Client: Which surface of the target does this nanobody cover?

Consultant: A helical face of an HCP-like protein from Glomeraceae, where aromatic side chains lie beside acidic ones. Every structure and binding effect here is computed, and none of these binders has been made or tested.

Client: The target sequence is: MASYSENISYYSSLIGYFYQHGIGCEIDGNKALEIFSDYAENGDNVSQYHLGNCYHNGGFNIKQDYNMAIEWYLKSSEGGNIKAMYKLGYCCDHGCGVTKDEKKAFELYLKSAEGGYKHAIKNVGVRYFNGQGTLKDENKAFEWHLRAAKKGHSTSQYFVANHYFYLDEEIAFYWVRKAAINGNIDAQFELAEYYLNNSINKDEKKAFKWYLRLANNYEYRAIYSVAKCYRDGIGIDKNLELSAIWFKKYIGEKDSFALNDFLNCSGYYSL

The starting binder is: QVQLVESGGGLVQPGRSLRLSCAASGYISDSALWAWYRQAPGKQRELVASIFMYGYTNYADSVKGRFTISRDNGKNTVYLQMNSLKPEDTAVYYCNVPFGDYWGQGTQVTVSS

Folding the sequences together gives this model.
């Protein structure tokens, strides 16, 4: 009891989060709410952020209440919580509990971004580009995307790669590879296509490895690509049995005509 | 493999407009980089315009303010709206998706008085 109580005082918001999401326990929204409420009233800014989310989203035994969400986000933000700053920006942007105000939304997103919140950094970049709540400024938009890319945001890494493509291809490939490693699906697929089609840097084995990684994560486009690689011997030894297995995953296993047509494109069954 | 097909080229008088289209036969990401290049007789191929995620665009100085690149992800197509055409815009125009190394076959644009 005493050692349990001591740990709760420092990590109460984490325990509430575990109950909210069923981490190491069954989901218990009432228990999560009780924990968040107790520590939020005692000044814990992370619990205040989570309590704000409870009111913002509603659910379990909580009725959605944007006014209460705003109140708790404000307290959390005053305590330095950069995610709460982002949520306040969201509320201003969509008119949740406040009058819609794009300028105020941008100011709050910018504060969150200056605090290092990756999603806010990307959001600020997009808003500078489009002039949403700020004057349009493409140079600042790029600078914020580059900052997010350096912090590991894979979508911004992909954005930076595309920016550099016509300026410095070496830098562009550095960033597209980082985006792919960090899980950007578009970067992974485009890198595979590049290795397959590029006349100078063609590498069918690397293309196949990326397609297979994508297909194992159930990316529909890559499932077809893997089936084709096995059918045609691209980056892997030709194997019509494996090709058929992968193609059946692509079409949903019930269309034997489509399967036979696909396999016959190689000329194998075209007699 | 993705195939790109340009259309909309032709012969026009100076000061008139054309709209080029480039349709892809396979999937192209909503975030993908698309580009238009052009090559005039006896000259090197040059970048005209590019578009990628969030609607971010770049233009060659010679076409800025006159040309507009746009895309329709639902149709898997990119467009080049070419206004206030000049004789020096005469070229074969190619569309390109760089990170797949996909190129179209080109469409001729001729601007003559």
């Amino acid at each position: 009891m005493a050692s349990y109580s001591e740990n709760i005082s420092y990590y109460s918001s984490l325990i509430g989060y575990f109950y909210q999401h069923g981490i190491g326990c069954e989901i218990d929204g009432n228990k999560a709410l009780e924990i968040f409420s107790d520590y939020a009233e005692n000044g814990d800014n992370v619990s205040q952020y989570h309590l704000g989310n409870c009111y913002h989203n509603g659910g379990f035994n909580i009725k959605q209440d944007y006014n209460m969400a705003i109140e708790w986000y404000l307290k959390s933000s005053e305590g330095g919580n950069i995610k709460a700053m982002y949520k306040l920006g969201y509320c201003c942007d969509h008119g949740c509990g406040v009058t819609k105000d794009e300028k105020k939304a941008f100011e709050l997103y910018l504060k969150s971004a200056e605090g290092g919140y990756k999603h806010a950094i990307k959001n600020v970049g997009v808003r500078y580009f489009n002039g949403q709540g700020t004057l349009k400024d493409e140079n600042k938009a790029f600078e914020w995307h580059l900052r997010a890319a350096k912090k590991g945001h894979s979508t911004s890494q992909y954005f930076v790669a595309n920016h550099y493509f016509y300026l410095d291809e070496e830098i562009a490939f550095y960033w597209v590879r980082k985006a792919a490693i960090n899980g950007n699906i578009d970067a992974q697929f485009e890198l595979a296509e590049y290795y397959l089609n590029n006349s100078i840097n063609k590498d069918e084995k690397k293309a196949f490895k990326w397609y297979l990684r994508l297909a194992n994560n159930y990316e529909y486009r890559a499932i077809y690509s893997v089936a084709k690689c096995y059918r045609d011997g691209i980056g892997i030894d030709k194997n019509l049995e494996l090709s058929a297995i992968w193609f059946k995953k692509y079409i949903g296993e019930k269309d034997s005509f489509a399967l036979n047509d696909f396999l016959n494109c190689s000329g194998y069954y075209s007699l | 493999q993705v195939q790109l097909v340009e259309s909309g080229g032709g012969l026009v008088q100076p000061g008139r407009s054309l709209r080029l289209s480039c349709a892809a036969s396979g999937y192209i990401s909503d975030s993908a980089l698309w580009a238009w290049y052009r090559q005039a007789p006896g000259k090197q191929r040059e970048l005209v315009a590019s578009i990628f995620m969030y609607g971010y665009t770049n233009y060659a100085d010679s076409v800025k303010g006159r040309f507009t690149i746009s895309r329709d992800n639902g149709k898997n197509t990119v467009y080049l709206q070419m206004n206030s055409l000049k004789p020096e815009d005469t070229a074969v125009y190619y569309c390109n998706v760089p990170f797949g190394d996909y190129w179209g076959q080109g469409t001729q644009v001729t601007v003559s008085s």

Consultant: The binder ends at position 113, so every higher number I mention belongs to the target.

Client: Are S29V, S50T and Y54R together harmful or helpful to the complex?

Consultant: Very harmful, the predictions say. In the starting binder, S29 in CDR1 hydrogen-bonds to target D186. In CDR2, S50 rests on Y166, and Y54 on V126, H145 and F159. Arginine may suit that largely nonpolar patch poorly, but the mutant cannot be placed reliably and no single mutation can be blamed.

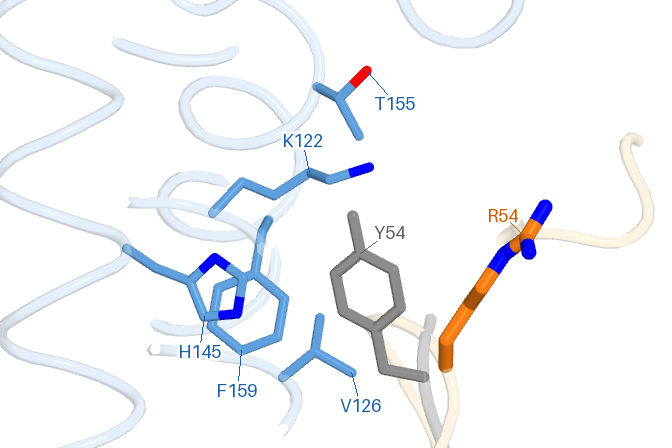
Y54R overlaid on the earlier pose near V126, H145 and F159, with the old side chain gray, the new orange and target residues blue. Here and below, any dashes link polar atoms that lie close in one sampled model; the text follows the consensus of the predictions, so the two can differ.

Client: How does F99L affect the thermodynamic favourability of binding?

Consultant: It is predicted to go down. F99 in CDR3 nestles among target A161, N162, F165, F173, V176 and E190. Leucine may fill that space less well in this design, though its placement is uncertain.

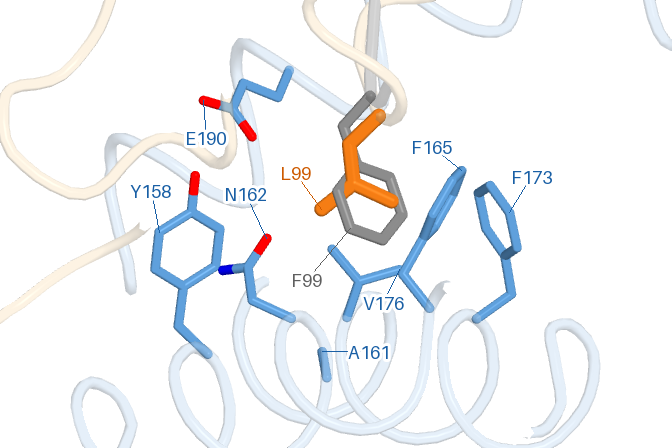
F99L beside target F165, F173 and V176.

Client: What is the net effect of adding F52R, F99Y and G100L to the current lead?

Consultant: Essentially none on predicted binding, although the binder sits differently. Position 52 in CDR2 leaves target F159 and H163, and its arginine bonds to N162 and forms a salt bridge with E190. Y99 moves to F189 and R221, while position 100 loses its backbone bond to N197. Gains may offset losses, and the starting design stays.

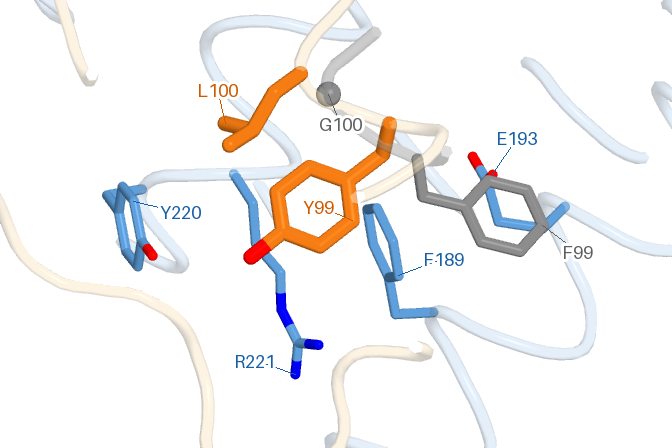
F99Y and G100L near target F189 and R221, with the old binder overlaid on the new pose.

Client: A35G: keep or toss?

Consultant: Keep; modelled binding improves, making this the current lead. A35 in CDR1 lies against target Y166, which glycine only grazes. That reduced contact doesn't explain the gain.

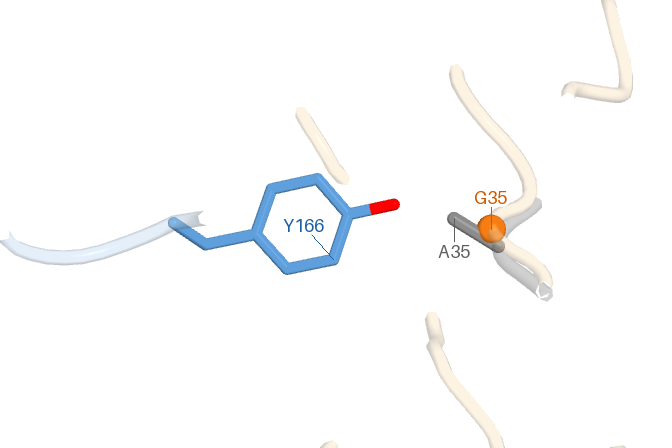
A35G beside target Y166.

Client: Is the F99E mutant likely to gain or lose affinity?

Consultant: It is expected to lose affinity. Glutamate leaves the target's pocket around F165, F173 and V176, pairing with R221 but approaching the like-charged D186. Binder G100 also loses its bond to N197. The salt bridge probably cannot repay the lost hydrophobic burial.

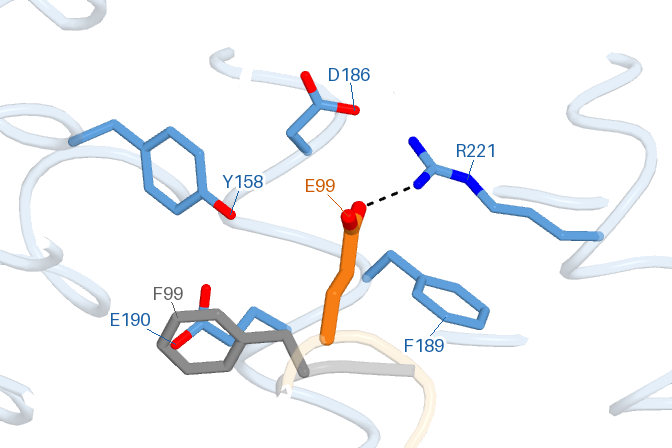
F99E near target D186, F189 and R221, with the old binder overlaid on the new pose.

Client: Do F52Q, P98G and F99L give better affinity than the current lead has?

Consultant: Yes, better predicted affinity, so all three carry forward. Q52 stays against target F159 and N162 and adds a hydrogen bond to the F159 backbone. G98 in CDR3 gives up proline's contacts with F165 and Y166, while L99 touches F165 and V176 and bonds through its backbone to E190. Binder Y56 also gains bonds to G125 and H145. Since F99L alone fares worse, leucine's fit seems to depend on the accompanying mutations.

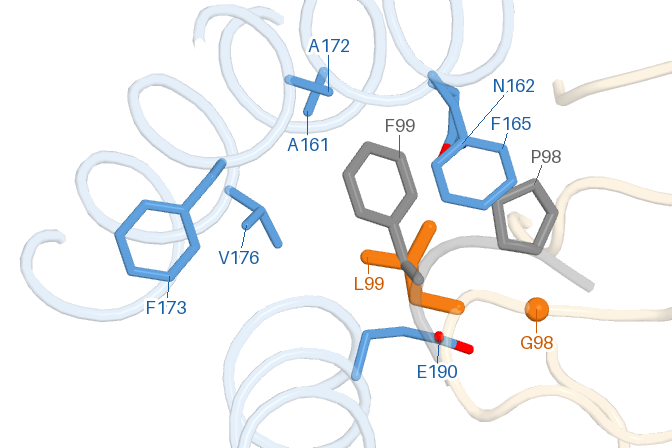
F99L and P98G near target F165, V176 and E190.

Client: Is S29V alone harmful or helpful?

Consultant: Very harmful to the modelled complex. Valine touches target D186, F189 and E190 but cannot make serine's hydrogen bond to D186, and binder Y54 loses contact with K122. This acidic spot apparently prefers a hydroxyl to a nonpolar branch.

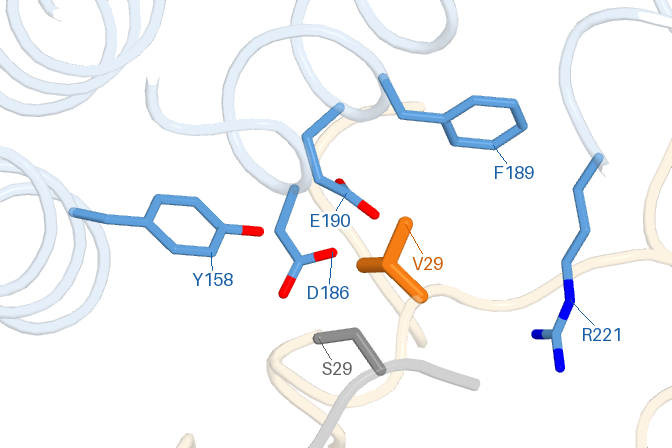
S29V beside target D186, F189 and E190.

Client: What happens to the favourability of binding with S29E, Y54V and Y102V?

Consultant: It falls steeply in the predictions, with no dependable pose. The mutations remove the hydroxyls with which S29 bonds to target D186 and Y102, in CDR3, probably bonds to E193, along with the ring against V126 and F159. Glutamate might also repel D186, but these effects cannot be separated.

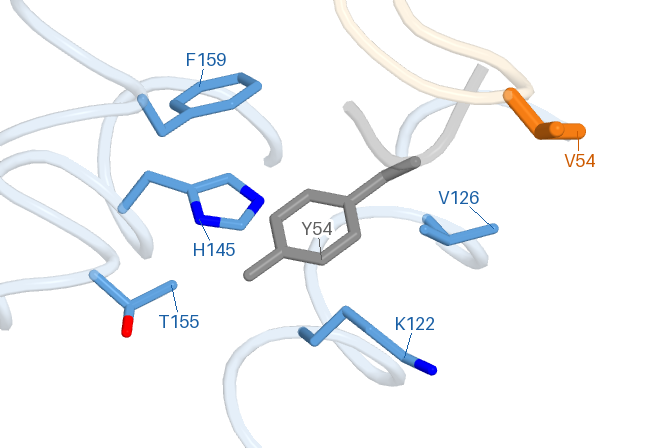
Y54V overlaid on the earlier pose near target V126, H145 and F159.

Client: What is the net effect of D101N?

Consultant: A net gain in computed binding, and it joins the current lead. D101 in CDR3 only brushes target N197, whereas asparagine hydrogen-bonds to E190 and lies against E193. Binder S31 gains a bond to D186 too. Replacing a negative charge with a neutral hydrogen-bond donor plausibly suits these glutamates.

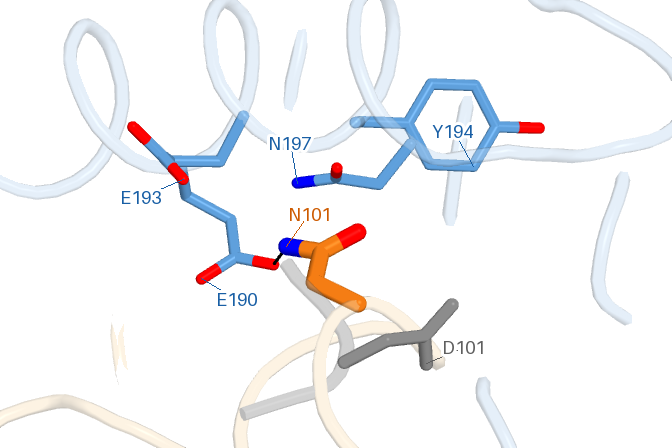
D101N near target E190, E193 and N197.

Client: Keep or toss N96F, binding-wise?

Consultant: Either, as predicted binding holds, so N96 stays. This CDR3 asparagine scarcely reaches target F165 and Y166. Phenylalanine does settle against F165, without evident benefit.

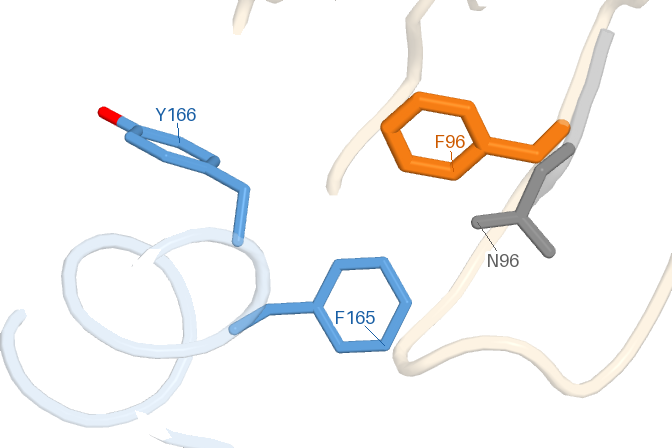
N96F beside target F165 and Y166.

Client: Would you expect L99N, N101D and Y102G to gain or lose affinity?

Consultant: I expect a large loss. The mutant's placement is unresolved, but it puts a polar group where L99 meets target F165 and V176, restores a negative charge near E190, and deletes the tyrosine that bonds to E193. Each could contribute.

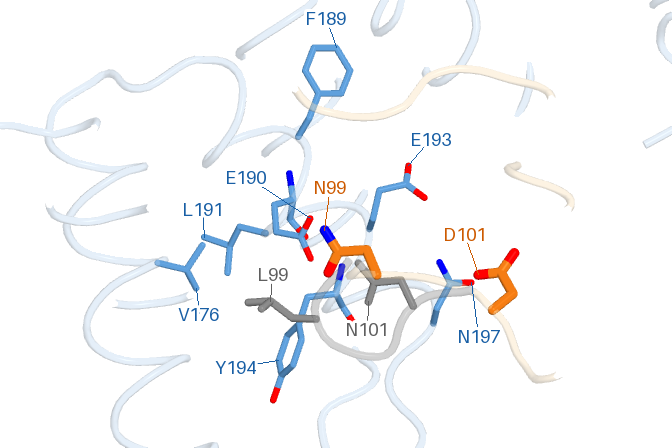
L99N and N101D overlaid on the earlier pose near target V176, E190 and E193.

Client: Does Q52V improve on the current lead's affinity?

Consultant: No, predicted affinity is far poorer. Q52 hydrogen-bonds to target N162 and the backbone of F159. Valine is shorter and its side chain can make neither bond, a likely cause, though there is no trustworthy pose to confirm it.

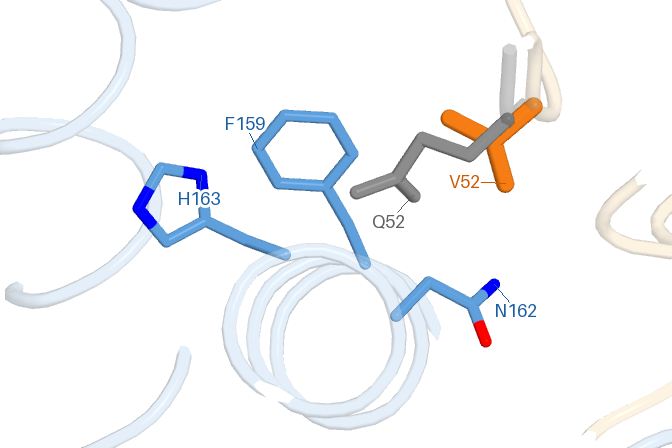
Q52V near target F159, N162 and H163.

Client: Do S31V, L33S and Y102I help or harm the complex?

Consultant: They are predicted to harm it greatly, leaving its arrangement unclear. In CDR1, S31 bonds to target D186 and N162, and L33 covers F165 and Y166; in CDR3, Y102 bonds to E193. Putting nonpolar groups by the acids and a small polar one by the rings probably mismatches both surfaces.

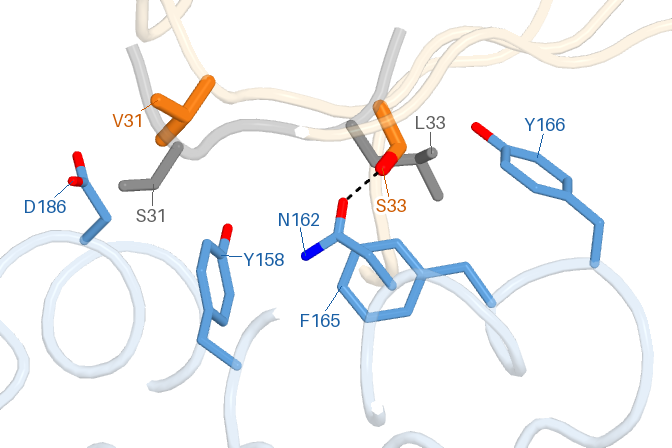
L33S and S31V near target N162, F165, Y166 and D186.

Client: How does G35V change the favourability of binding?

Consultant: It is about unchanged in the predictions, so G35 stays. Both residues merely skim target Y166. Binder S50 gains a bond to Y166, while S31 and N101 lose theirs to D186 and E190. Tolerance of valine argues against small size alone explaining glycine's earlier gain.

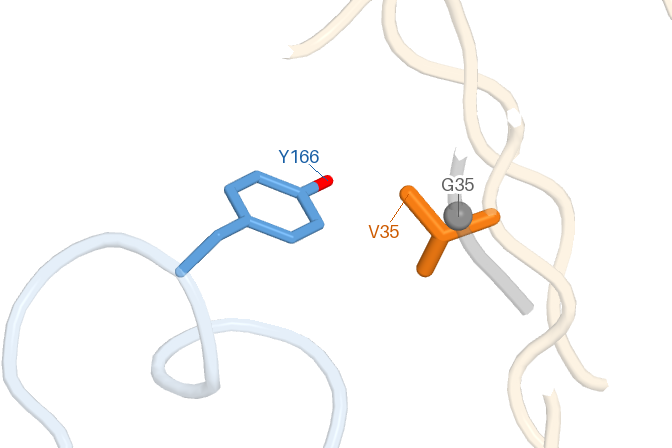
G35V beside target Y166.

Client: What does Y27W do to binding on balance?

Consultant: No net effect is predicted, and Y27 stays. Either CDR1 ring leans on target R221, so the larger one seems to add little.

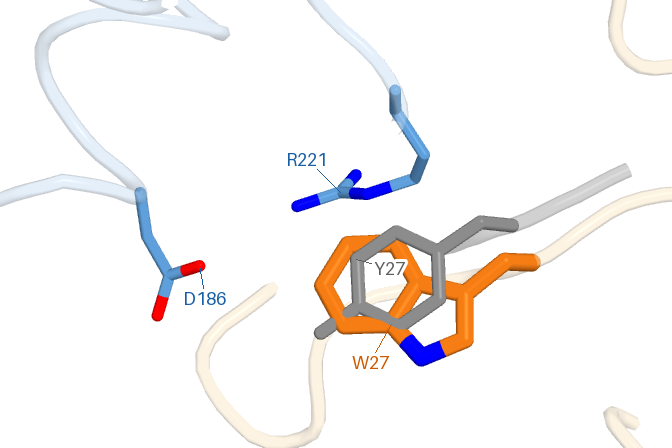
Y27W near target D186 and R221.

Client: G55I: keep or toss?

Consultant: Toss; modelled binding is much worse. G55 in CDR2 hardly meets target F129, and the mutant has no reliable placement. Isoleucine might crowd the surface or distort the turn carrying binder Y54 and Y56, but the contacts don't settle it.

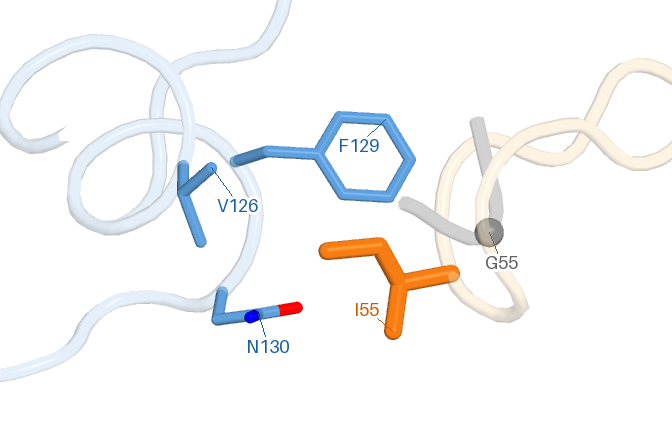
G55I near target V126, F129 and N130.

Client: Which design comes out best overall?

Consultant: The one carrying A35G, F52Q, P98G, F99L and D101N. It is predicted to bind far better than the start, with moderate confidence in its interface. Its sequence is: QVQLVESGGGLVQPGRSLRLSCAASGYISDSALWGWYRQAPGKQRELVASIQMYGYTNYADSVKGRFTISRDNGKNTVYLQMNSLKPEDTAVYYCNVGLGNYWGQGTQVTVSS

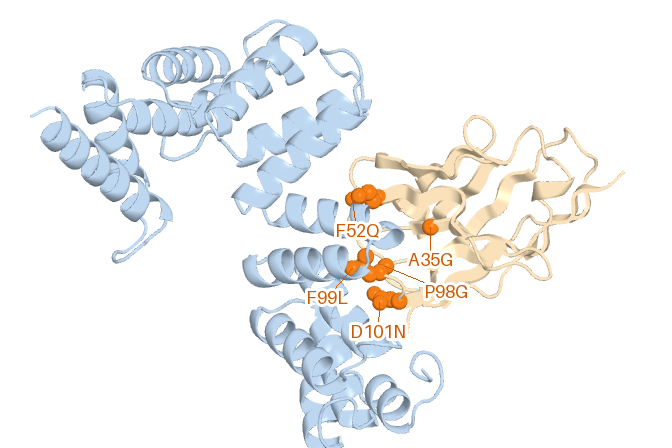
The whole final complex, with the target pale blue, the binder pale orange and side chains that differ from the start as orange spheres.

Client: So what does this target want from a binder?

Consultant: The predictions favour neutral hydrogen-bond donors facing its acids: binder S29 and S31 at D186, N101 at E190, and Y102 at E193. They favour hydrophobic cover on its aromatic patches, with L33 on F165 and Y166, L99 by F165 and V176, and Y54 and Y56 around F159, though the evidence for positions 31, 33, 54 and 102 comes from combined mutations, and for 56 from contacts alone. L99 is favoured alongside G98 and the hydrogen-bonding Q52, and glycine is preferred to alanine at 35.

They argue against valine at 29 or 52, negative charge at 99 or 101, and isoleucine in place of G55. Larger side chains at 27 or 96 bring no predicted gain.